Substitutions in a nanobody against Rickettsia akari nucleoside diphosphate kinase

The target is nucleoside diphosphate kinase from Rickettsia akari: MTIQYTFSMIKPDAIKRNKIGQVNAYLENGGLKIVAQKMRFLTKYEAECFYDEHRARTFFNSLVEYITSGAVVLQVLKGEDAIILNRTIMGATNPAEAEAGTIRKDLGESIEANSIHGSDSENSAKREIAFFFNKSEIIE

The starting nanobody, numbered sequentially along its chain, is: QLQLVESGGGLVQAGGSMRLSCAASGSKFAIIVGWHRQAPGKQRELVAAISDSDIILDDSVKGRFTISRDNTKNTVYLQMNSLKVEDTAVYYCARRNLGRRGIYYWGQGTQVTVSS

In silico complex, binder last:
């Protein structure tokens, strides 16, 4: 059994619909522990840096505009095989293609407004956690 | 009753290839299927995992290993290419469903030995 940490961000569409509690219930019921959490507005610069790997993509500007359109909840999750577990709980990126019982199927609105972001590898998890959290903010 | 049977392990020269299989009988509740390995004197570590939504590979095996599944046979495969001596370990198949506790079901393991 491999304990991992992964990054999670609840997106503005879920927050506007008062779904923070429901999103986190899916995560906790699926076996993840929330070990850091803060609610913020992202600056445009922060969003551009966070999504820098997509800078050349046609959807980059709309993604940055969306994620800065409202508050987000930034969080660190801990659990056995947390990266694949988190992404499985989240469901497919397009809510129309996500399985029933996943966050994106049950709560998501569109590919961009799909309620939640989660890290897709151990390297991206480390980078994304470090981008938003100091070690003192994470409860081990 | 879920039972997991690993097969395909054995001895291989460094640089070679090997394919592991994990077949399950019984329930189809296993939404996440993973391969873990344990080298002598080390802790068990996740190597690769597959679900309906995603595939995760440990960074040490990216580009060398691939994971796939055949739902008609309820079998998950780990294709291991460009094997290195440090890949020597017992490889365990594990299956997990989503749920409040997320119970793992483990196979008995299969030995992979990579000789130089």

All structures here are computed rather than measured, so read every effect on binding as a prediction.

1. The first mutant applies I56H+R96W to the starting nanobody, our initial template. Ile56 in CDR2 rests against the target's Ile83, Ile84 and Asp120, while Arg96 in CDR3 touches target Leu85 and hydrogen-bonds to the Gly30 backbone. The pair is disfavored by the calculation. No reliable pose emerges, so the cause could be a polar ring on a greasy patch, the loss of arginine's hydrogen bond, or both.

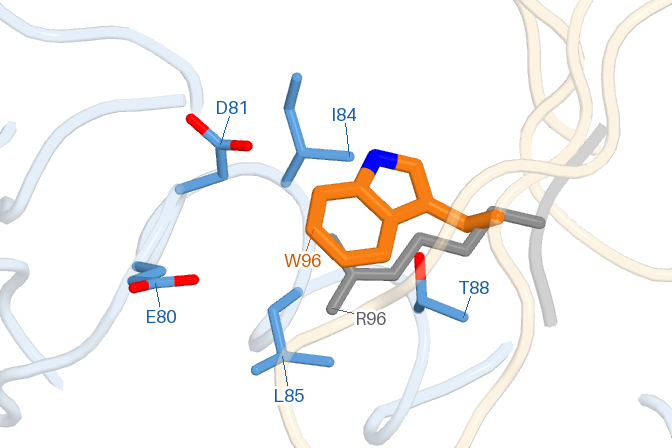
R96W is shown with the old binder overlaid on the new pose, the old side chain gray, the new one orange, and target residues including Glu80, Asp81 and Leu85 blue. Only one of the repeated predictions is pictured each time, with dashes for its possible hydrogen bonds; a bond that most other predictions lack is treated as absent in the text.

2. In A49W+R100Q, the residues replaced are CDR2's Ala49, which sits against target Ile84, and CDR3's Arg100, which grazes target Glu28, Asn29 and Gly31. This mutant comes out behind in the prediction. Its placement on the target is uncertain. Tryptophan may be too large for alanine's space, although this pair cannot separate the two effects.

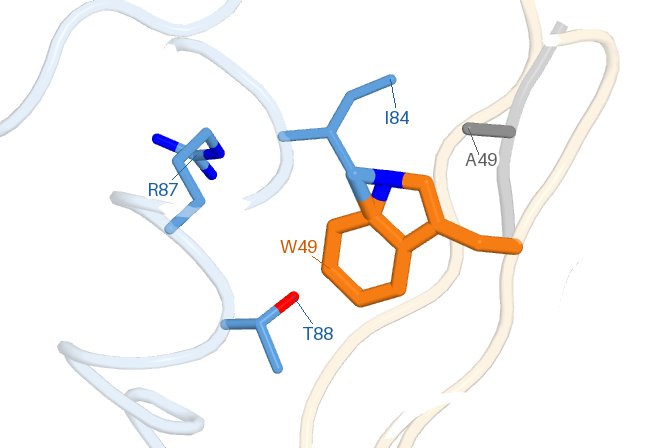
A49W appears beside target Ile84, Arg87 and Thr88.

3. A49V+S53Y alters two CDR2 residues, Ala49 against target Ile84 and Ser53 against target Gly91. By the score, it is inferior to the template. There is no dependable pose to inspect, but both substitutions enlarge small interface residues, so crowding is plausible.

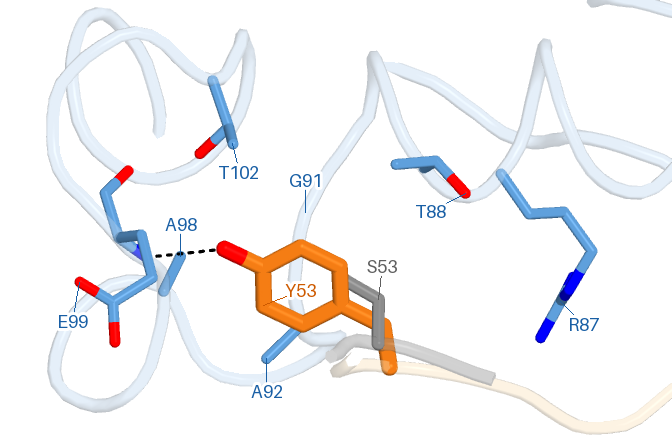
S53Y is drawn with target Thr88, Gly91, Ala92 and Glu99.

4. D52E+I56M also lies within CDR2, where Asp52 just reaches target Glu99 and Ile56 covers target Ile83, Ile84 and Asp120. The prediction comes out about level, and the template stays. Glu52 now meets the like-charged Glu99, while Met56 keeps only Ile84. Elsewhere, new packing against target Glu99 and Ala92 may offset the lost hydrogen bond from binder His36 to target Asp81.

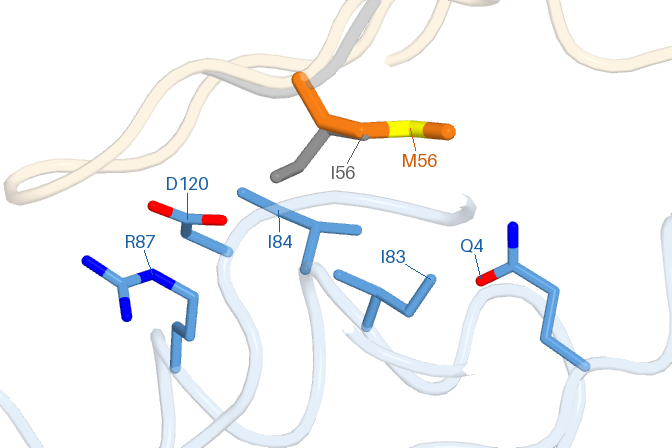
I56M is shown among target Ile83, Ile84, Arg87 and Asp120.

5. R100Q alone replaces the CDR3 arginine that skims target Glu28, Asn29 and Gly31. The calculation favors this mutant, which becomes the template. Gln100 brushes the same residues plus Gly30, so the contacts do little to explain the gain. The result does point to A49W as the likely liability in mutant 2.

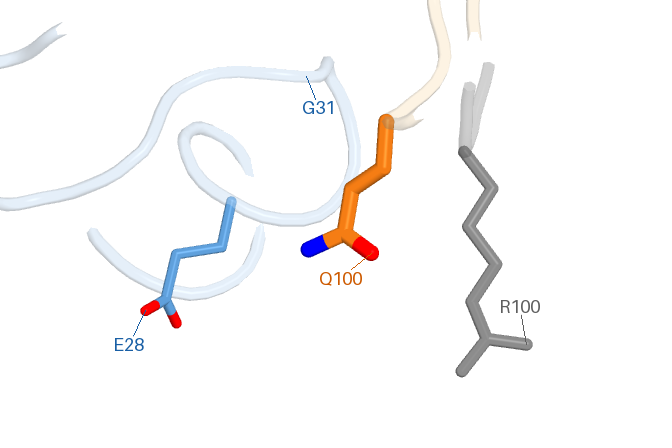
R100Q is shown near target Glu28 and Gly31, with the old binder overlaid on the new pose.

6. Y104I exchanges a CDR3 tyrosine that leans on target Met1 and Glu80 and hydrogen-bonds to Asp81. The score is essentially unchanged, and Tyr104 is kept. Ile104 touches only Glu80, while contacts shift elsewhere: binder His36 gains a hydrogen bond to target Thr2, and binder Asp59 loses one to target Asn123. The tyrosine's own hydrogen bond therefore seems dispensable.

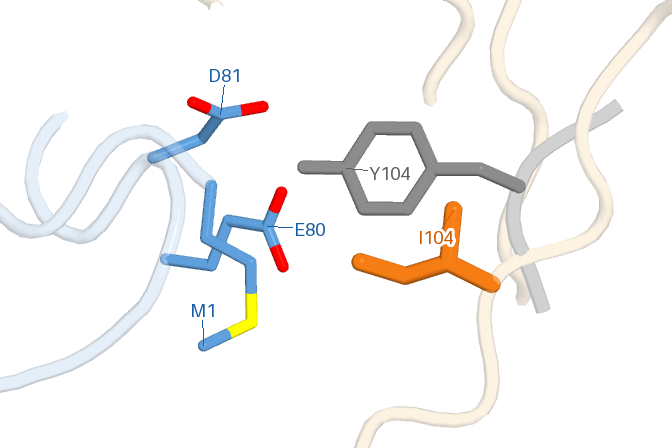
Y104I is pictured with target Met1, Glu80 and Asp81.

7. D54G acts on a CDR2 aspartate that lies against target Arg87 and forms a salt bridge with it. The mutant falls far behind in the prediction and has no trustworthy pose. The charge pair probably anchors CDR2, though glycine's backbone freedom could also loosen the loop.

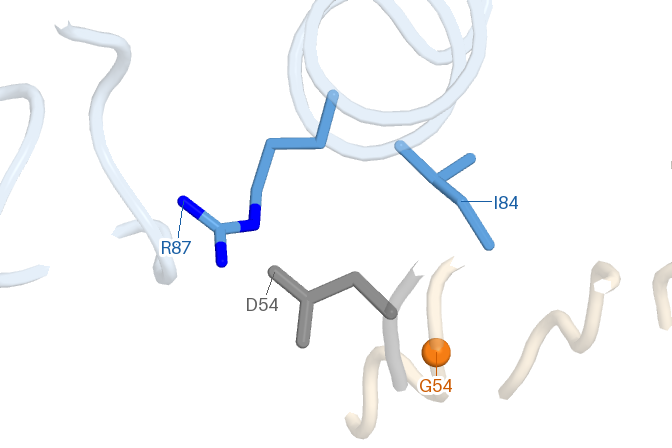
D54G appears next to target Ile84 and Arg87.

8. S53Y now comes alone. In the current template, Ser53 hydrogen-bonds to the backbone of target Thr88 and Ala92 and touches Thr88 and Gly91. Tyrosine is disfavored by the calculation. Its ring reaches farther, to target Ala92, Glu99 and Thr102, but the hydrogen bonds disappear. A small hydroxyl side chain that fits against the backbone appears to be worth more here than broader contact.

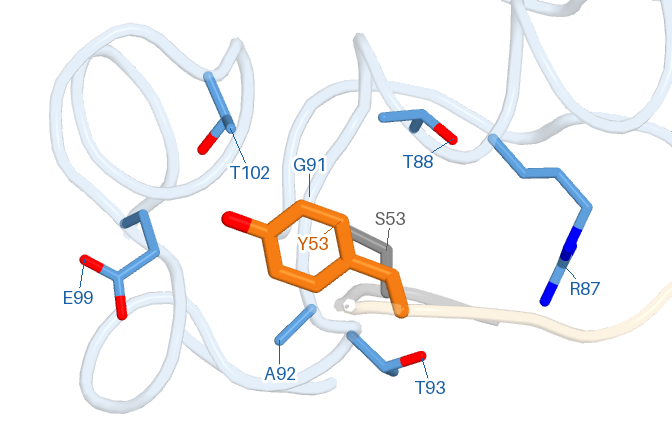
S53Y is shown amid target Thr88, Gly91, Ala92, Glu99 and Thr102.

9. G99T puts a side chain on a CDR3 glycine whose backbone hydrogen-bonds to that of target Gly30. The result is far inferior by the score, and the model cannot place the binder with confidence. This close approach may need a conformation or a clearance that branched threonine cannot offer.

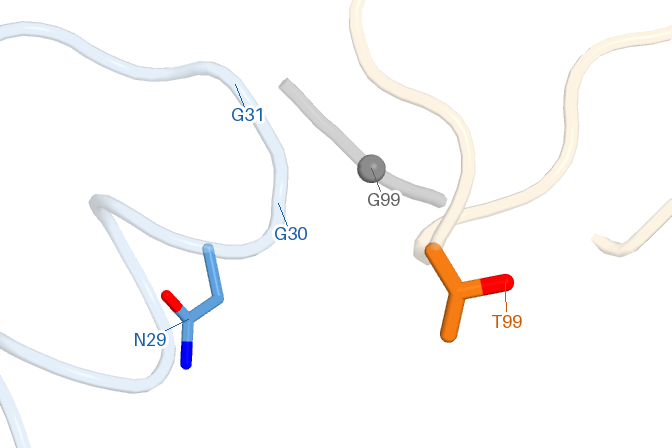
G99T is drawn beside target Asn29, Gly30 and Gly31.

10. D52R reverses the charge of a CDR2 aspartate lying near the target's acidic Glu99. The calculation finds little difference, so the template is retained. Arg52 does form a salt bridge with Glu99, but binder Gly99 loses its backbone bond to target Gly30, and binder Leu98 leaves target Ile89. A gain in one loop may be cancelled by losses in another.

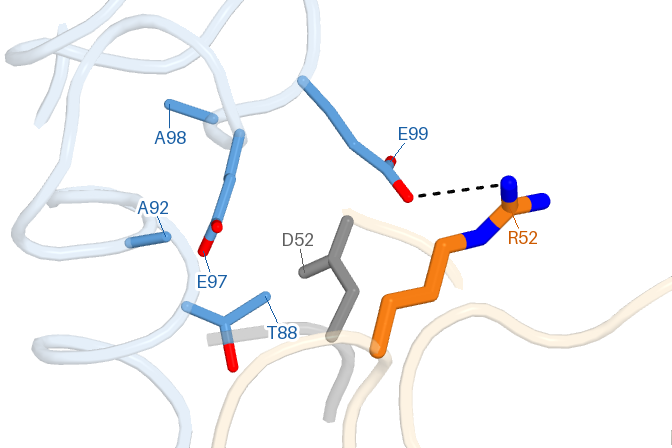
D52R is shown with target Ala92, Glu97, Ala98 and Glu99.

11. I56L+G102A changes CDR2's Ile56, which contacts target Ile83, Ile84 and Asp120, and CDR3's Gly102, which has no lasting target contact. The pair comes out ahead in the prediction, and both substitutions join R100Q in the template. Leu56 holds on to the two isoleucines, Ala102 still lacks a steady partner, and binder Gln100 now rests on target Glu28. Leucine may fit the patch better, or alanine may steady CDR3, but neither can be credited separately.

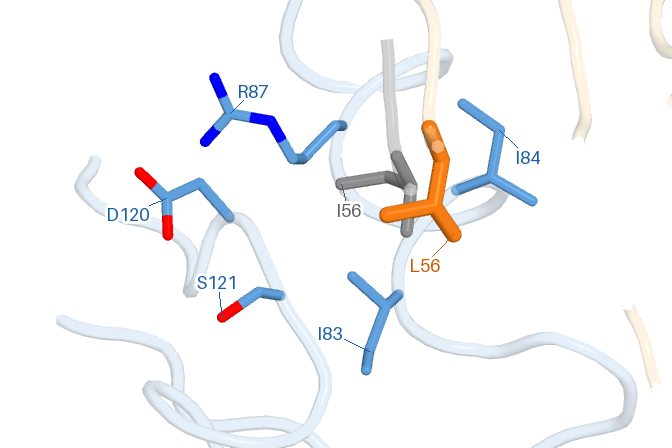
I56L appears among target Ile83, Ile84, Arg87 and Asp120.

12. Q100H replaces the CDR3 glutamine, which by now both touches target Glu28 and hydrogen-bonds to its backbone. Histidine is inferior by the score. It only grazes target Gly31, while binder Arg96 trades its contact with target Leu85 for a bond to the Glu80 backbone. Glutamine's flexible amide probably suits this edge of the site better than a rigid ring.

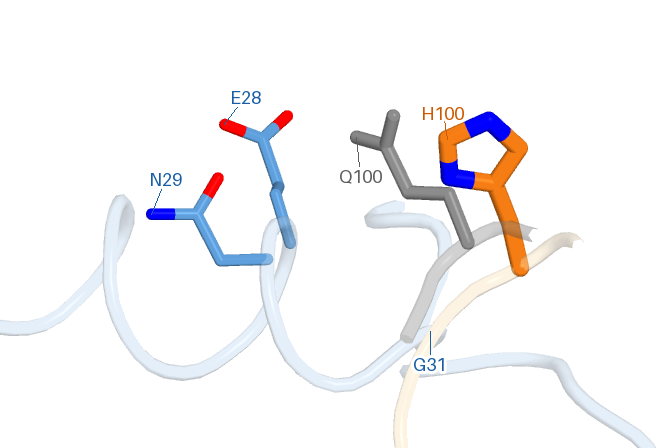
Q100H is pictured near target Glu28, Asn29 and Gly31.

13. A94F changes an alanine at the base of CDR3 that makes no persistent contact with the target. It is strongly favored by the calculation and enters the template. Phe94 only brushes target Asp81, too little to explain so large a gain. The ring might support the binder's own structure around CDR3, but that is conjecture.

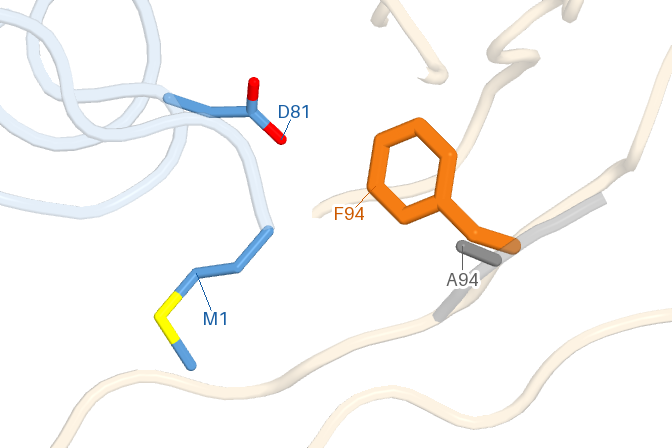
A94F is shown with target Met1 and Asp81.

14. L56D places an acid where the CDR2 leucine meets target Ile83 and Ile84. In the prediction, it comes out behind. Asp56 still touches both isoleucines, but binder Ser53 loses its hold on target Thr88, and binder Asp59 approaches the like-charged target Glu122. Stripping water from a carboxylate to set it against hydrocarbon is probably costly, even when the neighbors stay the same.

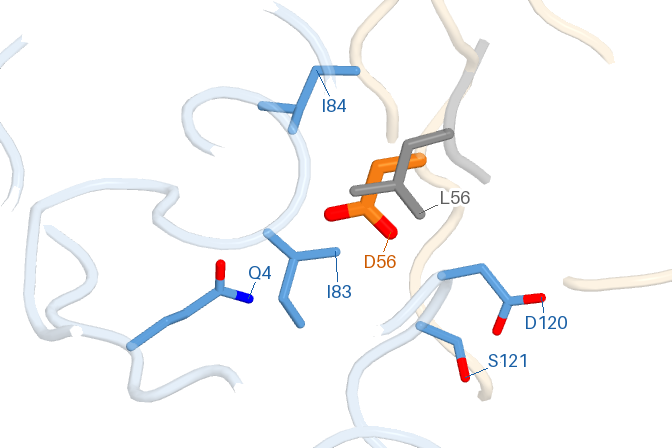
L56D is drawn among target Ile83, Ile84, Asp120 and Ser121.

15. Y104R introduces a positive charge where the CDR3 tyrosine lies on target Glu80 and hydrogen-bonds to Asp81. The calculation disfavors it. Arg104 forms salt bridges with both acids and a hydrogen bond to target Thr2, yet binder Leu46 leaves Asp81 and binder Gln100 loses its bond to the target's Glu28 backbone. Those losses, together with the cost of desolvating the charges, may outweigh the new pairs.

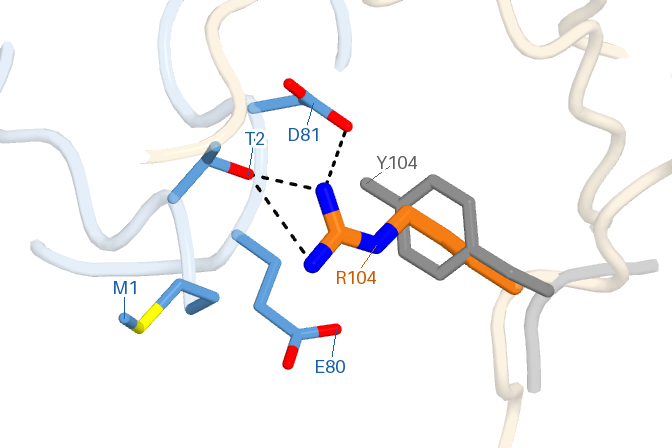
Y104R appears beside target Met1, Thr2, Glu80 and Asp81.

The best design carries I56L+A94F+R100Q+G102A, has a confidently modeled interface, and comes out far ahead of the start in the prediction: QLQLVESGGGLVQAGGSMRLSCAASGSKFAIIVGWHRQAPGKQRELVAAISDSDILLDDSVKGRFTISRDNTKNTVYLQMNSLKVEDTAVYYCFRRNLGQRAIYYWGQGTQVTVSS

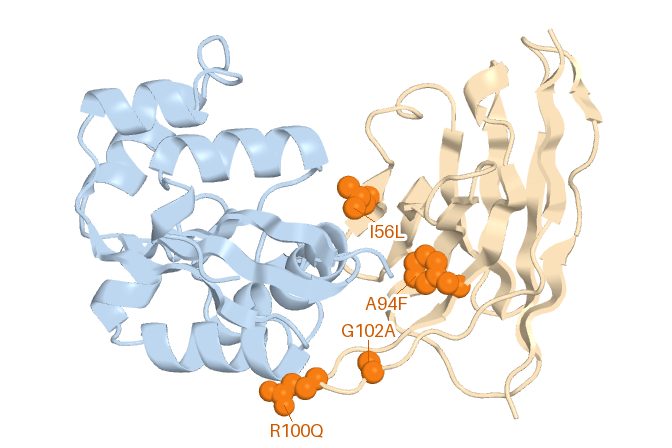
The whole final complex is shown with the target pale blue, the binder pale orange, and side chains that differ from the start as orange spheres.

Against this target, the predictions favor nonpolar side chains over the helix bearing Ile83, Ile84, Leu85 and Ile89, supplied by binder Ile32, Ala49, Leu56 and Leu98. Polar contacts surround that patch. Binder Asp54 pairs with target Arg87, binder Ser51 and Ser53 hydrogen-bond to target Thr88, binder His36 and Tyr104 to target Asp81, and binder Asp59 to target Asn123. In CDR3, the predictions prefer glycine at 99, glutamine at 100 and especially phenylalanine at 94, though it hardly meets the target. Leu56 and Ala102 are supported only as a pair.

The calculations argue most strongly against removing the binder's Asp54 side chain or putting threonine at 99. They also disfavor an acid at 56, histidine at 100, and bulk at 53 and probably at 49. Position 52 tolerates either charge and 104 tolerates isoleucine, but arginine brings no predicted gain at either site, even though it forms new salt bridges.